Researcher: The target is a UPF0033 domain-containing protein from Euryarchaeota.

Target sequence: MELKLKQIEDGVFELDVRGNACPFPQIYTELALKKIGDARLEIITDNPPSARDLPIVLKKRGYQVESEKEGDHWRIKIWK

Starting nanobody: EVQLVESGGGLVQAGGSLRLSCVASGIGANTDFMAWYRQPPGNERDWVATITLSRIYYADSVKGRFTVSRDNAKNTLYLQMNSLEPEDTATYYCWDIEEEIWGQGTLVTVSS

In silico complex, binder last:
């Protein structure tokens, strides 16, 4: 299983977790955050439970979160 | 390069317990993001549990019976398996999520 994490701009990374059911989107998000440090992260998920729960979990951990549905997936933007 | 070695497998009667170990070694080895998988005879590898920096996640089939832990000083991941059932018979593998490396596996056989 491969972590689909890429830099899309200076200081901004994109993590694609489409095709993953719970709990894998949360696991991969945590790993991505470890790898990127203080950079911003944009998560792409097509899993409705993850789109609902990831913003909640991340806000509790002190992140700023902005989420938007983009057609058949969600883009969840997070930063500190 | 990171290497993983599992141990602790064996033959046990239903209702019994076993503790598996997975030792991570090599430059950059750590146990921050690790998983246990199992492969029943003639089947694909199934996810069992994942431990991250913040949480431990379990497959529904093992919740309440299996416990993951780690000893960071020894770079060792553990799987405590209690109330074993014949359906738990499998080769158990540890997986390093960061390095994308499997261990060699350790066989667990649960007899009825």
């Amino acid at each position: 299983m491969e972590l689909k994490l890429k830099q899309i701009e200076d200081g901004v990374f994109e993590l694609d977790v489409r095709g993953n059911a719970c709990p894998f989107p949360q696991i991969y998000t945590e790993l991505a955050l470890k790898k990127i440090g203080d950079a911003r992260l944009e998560i792409i998920t097509d899993n409705p439970p993850s789109a609902r729960d990831l913003p909640i979990v991340l806000k509790k951990r002190g992140y700023q979160v902005e989420s938007e549905k983009e057609g058949d997936h969600w883009r969840i933007k997070i930063w500190k | 390069e990171v290497q993983l070695v599992e141990s602790g497998g064996g033959l046990v009667q239903a209702g019994g317990s076993l503790r598996l170990s997975c030792v991570a070694s090599g430059i950059g080895a750590n146990t921050d993001f690790m998983a246990w998988y199992r492969q029943p005879p003639g089947n694909e590898r199934d996810w069992v549990a994942t431990i991250t920096l913040s949480r431990i996640y379990y497959a529904d089939s093992v919740k309440g019976r299996f416990t993951v832990s780690r000893d960071n000083a020894k770079n060792t991941l553990y799987l405590q398996m209690n109330s074993l059932e014949p359906e738990d018979t499998a080769t158990y593998y540890c997986w390093d999520i960061e390095e994308e490396i499997w261990g060699q596996g350790t066989l667990v056989t649960v007899s009825s």

Modeller: Every structure and binding outcome here is computed rather than measured.

Researcher: Numbering each chain sequentially, what do the binder mutations Phe33→Arg in CDR1 and Tyr57→Ser in CDR2 do?

Modeller: They are expected to hurt badly. Originally, Phe33 rests against the target's Glu30, Leu31 and Lys34, while Tyr57 covers its Pro23, Gln26 and Ile27 and hydrogen-bonds to Gln26. The variant cannot be placed reliably. Losing two aromatic surfaces may explain that, but their effects are inseparable here.

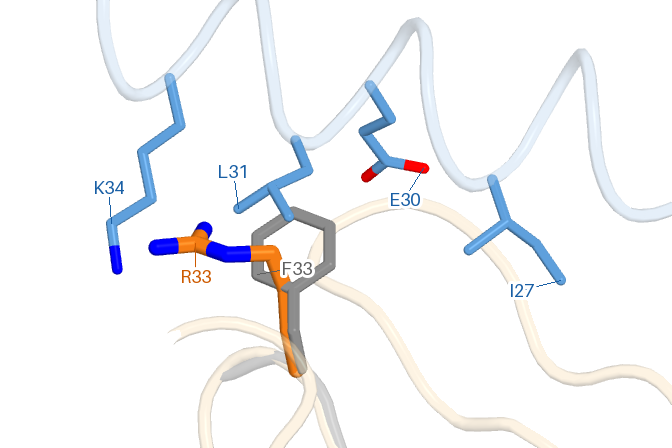
Phe33→Arg is overlaid on the earlier pose, with the old side chain gray, the new one orange, and target Ile27, Glu30, Leu31 and Lys34 blue. The close-ups each come from a single predicted structure, whose polar contacts are dashed; a bond that most other predictions lack is treated as absent in the text.

Researcher: The starting design remains the current lead. What about Thr52→Ile in CDR2?

Modeller: This is expected to hurt severely. Thr52 touches target Ile27 and Glu30, hydrogen-bonding to the latter. Isoleucine adds bulk and lacks the hydroxyl, plausibly a poor match for a carboxylate, though its own contacts are uncertain.

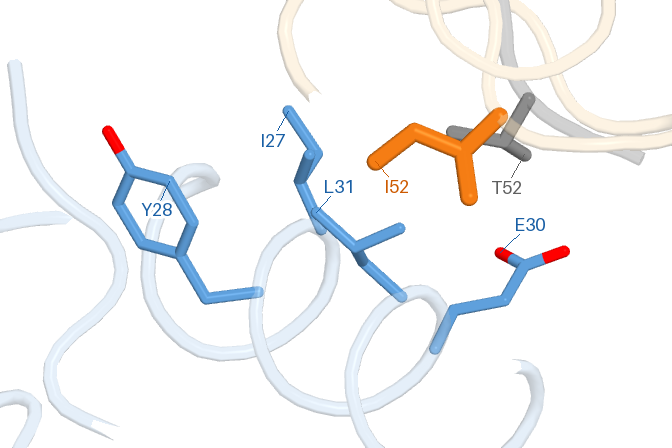
Thr52→Ile is overlaid on the earlier pose beside target Ile27, Tyr28, Glu30 and Leu31.

Researcher: And Asp32→Ser with Phe33→Tyr, both in CDR1?

Modeller: Together they are expected to hurt greatly. Serine cannot keep Asp32's salt bridge to target Lys34, and tyrosine adds a polar hydroxyl to a packed ring. No dependable binding arrangement emerges, and either mutation could be responsible.

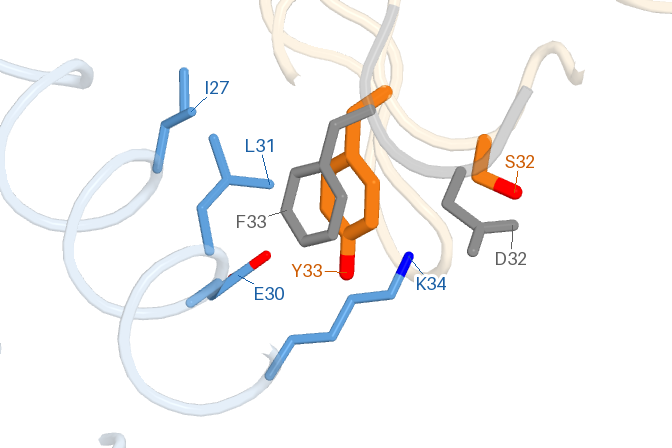
Phe33→Tyr and Asp32→Ser appear with target Ile27, Glu30, Leu31 and Lys34.

Researcher: How does Thr52→Ala fare?

Modeller: It is expected to hurt. Alanine makes no lasting contact, and binder Leu53 and Ser54 also lose their hydrogen bonds to target Glu30. Binder Arg55 gains a salt bridge to Glu30 but approaches the target's positive Arg61. With both nonpolar replacements unfavorable, threonine's hydroxyl probably helps anchor this loop.

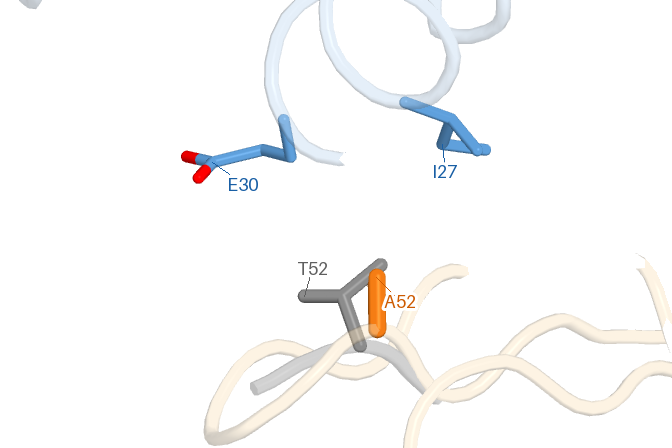
Thr52→Ala is shown beside target Ile27 and Glu30.

Researcher: What happens with Phe33→Leu?

Modeller: That design is expected to hurt binding considerably, and its position on the target is unresolved. Leucine is still hydrophobic, so the patch around target Leu31 may need the broad, flat shape of phenylalanine.

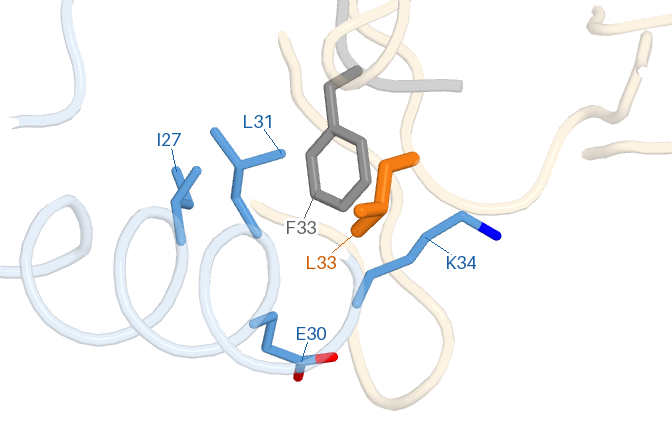
Phe33→Leu appears with target Ile27, Glu30, Leu31 and Lys34.

Researcher: Take Leu53→Ile with Tyr57→Arg, in CDR2.

Modeller: The pair is expected to hurt badly. In the current lead, Leu53's backbone hydrogen-bonds to target Glu30. Isoleucine's branching could disturb that backbone, while arginine replaces a ring with a flexible charge beside target Pro23 and Ile27. Without a trustworthy model of the complex, both explanations are tentative.

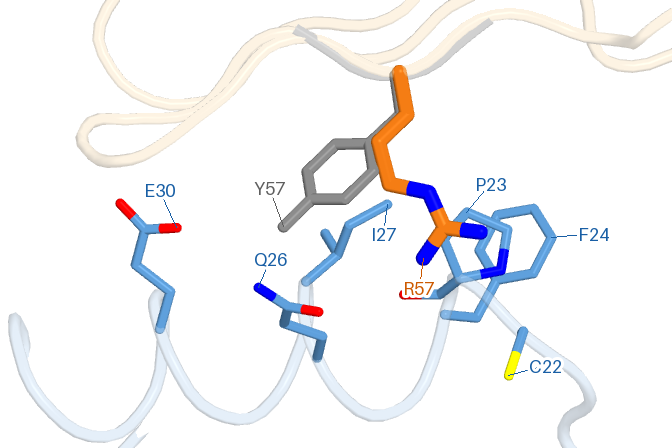
Tyr57→Arg is overlaid on the earlier pose near target Pro23, Gln26, Ile27 and Glu30.

Researcher: What about Phe33→Asn?

Modeller: Asparagine is expected to hurt greatly, leaving no reliable placement. Small and polar, it probably cannot reproduce the ring's packing against target Leu31 and the carbon stretches of Glu30 and Lys34.

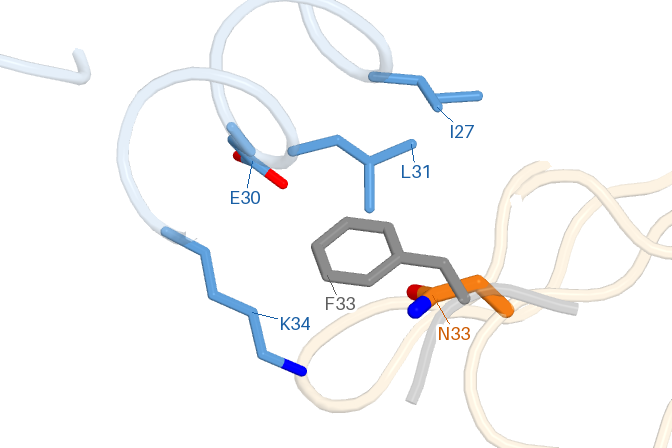
Phe33→Asn is drawn with target Ile27, Glu30, Leu31 and Lys34.

Researcher: And Thr31→Leu in CDR1 with Ser54→Glu in CDR2?

Modeller: These are expected to help, and both enter the current lead. Binder position 31 has no persistent contact before or after. Position 54 trades hydrogen bonds to target Glu30 for packing against Glu30 and Arg61, whose positive charge may suit glutamate. Binder Tyr57 gains a hydrogen bond to Glu30 as Leu53 loses one. Neither mutation can be credited alone.

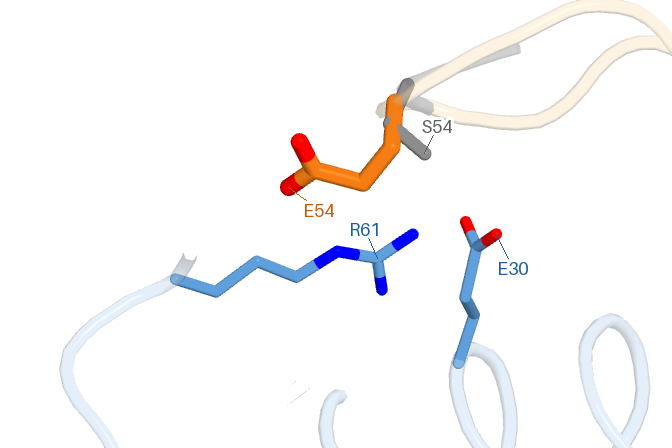
Ser54→Glu appears beside target Glu30 and Arg61.

Researcher: From there, what do Glu54→Asp and Tyr57→Trp do?

Modeller: They are expected to hurt severely. Asp54 forms a salt bridge with target Arg61 but sits near negative Glu30. Trp57 still covers target Pro23, Gln26 and Ile27, without tyrosine's hydrogen bonds, and binder Thr52 stops packing against Glu30. Charge repulsion or the larger ring could be responsible.

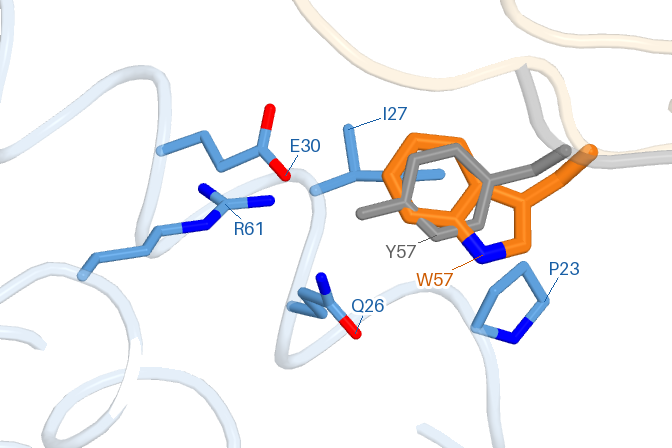
Tyr57→Trp is shown with target Pro23, Gln26, Ile27, Glu30 and Arg61.

Researcher: How about Tyr57→Phe with Ile97→Leu in CDR3?

Modeller: This combination is expected to help and becomes the current lead. Phe57 keeps the packing against target Pro23, Gln26 and Ile27 while giving up hydrogen bonds to Gln26 and Glu30, suggesting the ring matters more than the hydroxyl. Ile97 grazes target Leu31, and Leu97 also brushes Ile27. These small differences do not clearly explain the gain or identify its source.

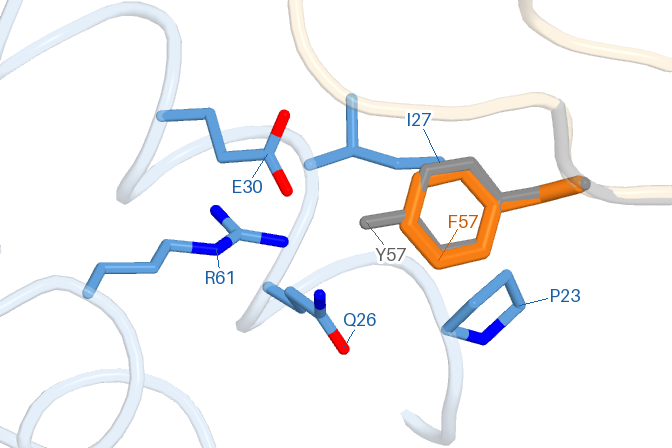
Tyr57→Phe appears with target Pro23, Gln26, Ile27, Glu30 and Arg61.

Researcher: What comes of Phe33→Asp with Leu53→Pro?

Modeller: They are expected to hurt a great deal. Asp33 still touches target Leu31 and gains a salt bridge to Lys34, but loses the ring's wider packing. Pro53 gives up a faint contact with Lys34 and may distort CDR2, where Thr52 loses its packing against target Glu30. The new charge pair apparently cannot offset the combined losses.

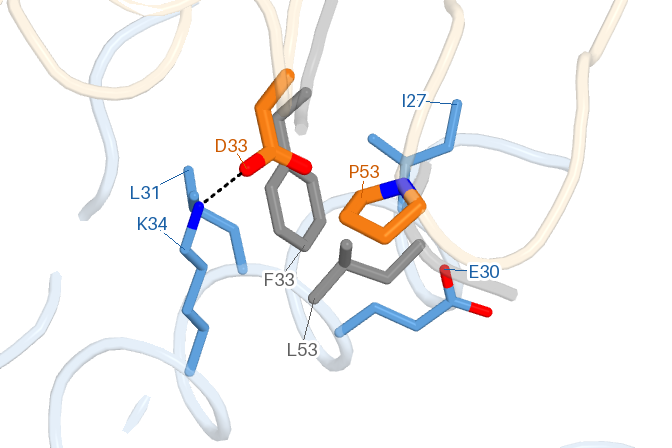
Phe33→Asp and Leu53→Pro are drawn with target Ile27, Glu30, Leu31 and Lys34.

Researcher: And Glu100→Arg in CDR3?

Modeller: Little change is expected, so the current lead stands. Glu100 skims the target's Met1, Glu2 and Leu3, whereas arginine forms a salt bridge with Glu2. A charge pair at a possibly mobile chain end may be worth little.

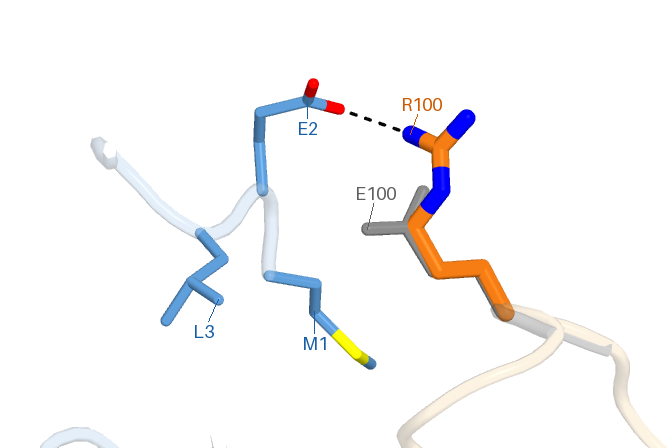
Glu100→Arg is shown beside target Met1, Glu2 and Leu3.

Researcher: Consider Thr50→Tyr in CDR2 with Leu97→Phe.

Modeller: The two are expected to hurt badly. Thr50 rests on target Ile27, and tyrosine extends to Pro23 and Phe24. Phe97 replaces light contacts with packing against target Phe24 and Ile27. Despite some other gains, the binder's framework Trp47 loses Pro23 and Phe24, and its Phe33 loses target Lys34. The added rings may displace more valuable contacts.

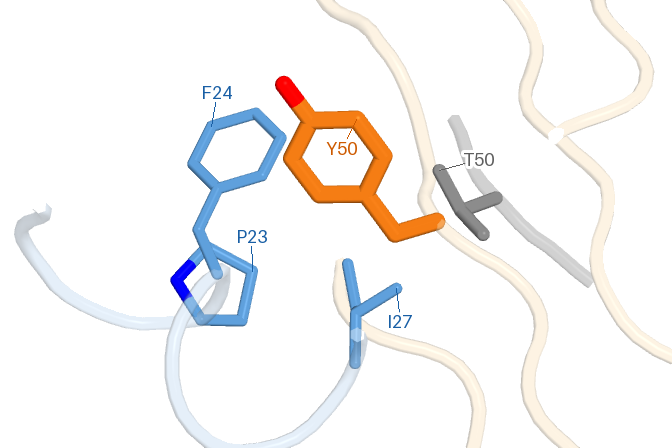
Thr50→Tyr appears with target Pro23, Phe24 and Ile27.

Researcher: What does Glu99→Arg in CDR3 do?

Modeller: It is expected to be roughly neutral and is not kept. Neither side chain consistently reaches the target, which probably explains why reversing the charge matters so little.

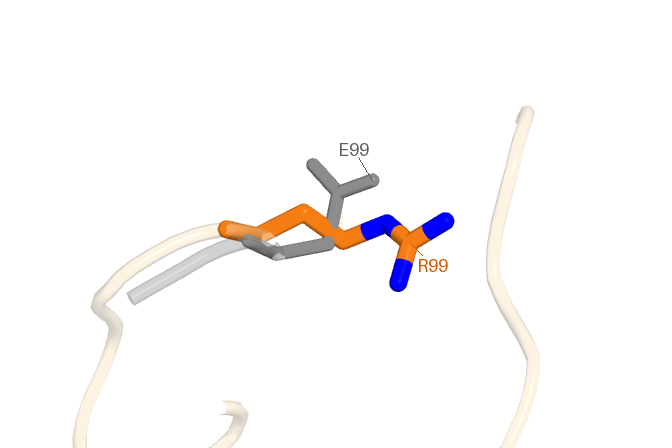
Glu99→Arg is shown with no target residue close enough to draw.

Researcher: And Arg55→Ser in CDR2?

Modeller: Serine is expected to help, and it joins the current lead. Arg55 only brushes target Gln26 and Glu30, whereas Ser55 hydrogen-bonds to both and to Arg61. A small hydroxyl that both donates and accepts hydrogen bonds seems to suit this mixed-charge patch. The gain comes although binder Thr52 and Glu54 lose packing against Glu30, and Glu54's charge now lies near that carboxylate.

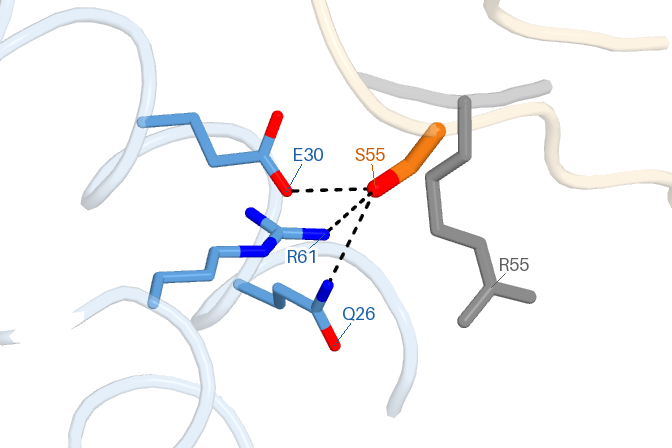
Arg55→Ser is drawn beside target Gln26, Glu30 and Arg61.

Researcher: What about Glu54→Ser?

Modeller: No appreciable difference is expected, so Glu54 stays. Glutamate lies against target Arg61 and forms a salt bridge with it, but sits near Glu30. Serine scarcely reaches either, while binder Thr52 regains its packing against Glu30. Lost attraction and relieved repulsion may cancel.

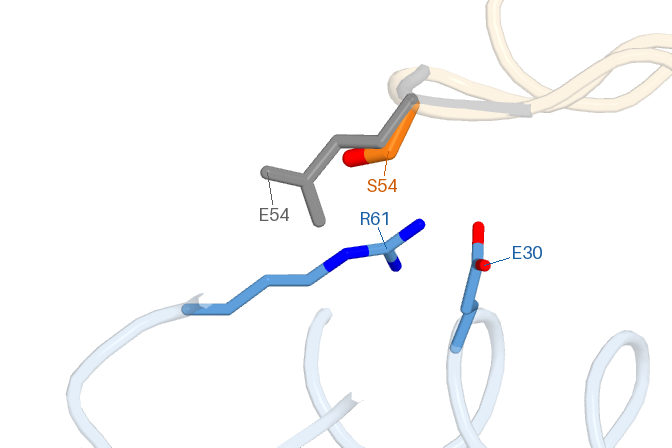
Glu54→Ser appears beside target Glu30 and Arg61.

Researcher: Which design is best overall?

Modeller: The one carrying Thr31→Leu, Ser54→Glu, Arg55→Ser, Tyr57→Phe and Ile97→Leu. Together these are expected to help greatly relative to the start, and the interface is modelled with confidence.

Final sequence: EVQLVESGGGLVQAGGSLRLSCVASGIGANLDFMAWYRQPPGNERDWVATITLESIFYADSVKGRFTVSRDNAKNTLYLQMNSLEPEDTATYYCWDLEEEIWGQGTLVTVSS

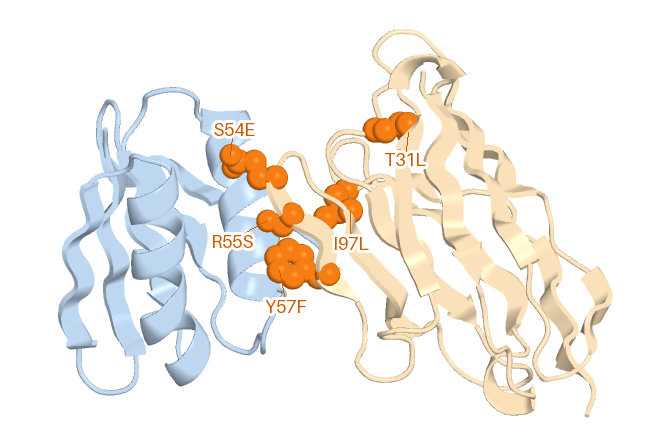
The final complex shows the target in pale blue and the binder in pale orange, with side chains that differ from the start as orange spheres.

Researcher: What does this target want from a binder?

Modeller: The predictions favor phenylalanine at binder position 33, against target Glu30, Leu31 and Lys34, and a six-membered aromatic ring at 57, over Pro23, Gln26 and Ile27. They favor small hydroxyl side chains around target Glu30: Thr52, plus Ser55, which also reaches Gln26 and Arg61. Binder Trp47 and Thr50 supply further packing, and Asp32 and Glu98 pair with target Lys34, though none of these four is tested alone. Binder position 54 accepts glutamate or serine alongside Ser55, and 99 and 100 tolerate charge reversal.

The predictions disfavor replacing Phe33 or removing the hydroxyl at 52. Less certainly, because the mutations come in pairs, they argue against serine, arginine or tryptophan at 57, and against bulky rings at 50 and 97 together.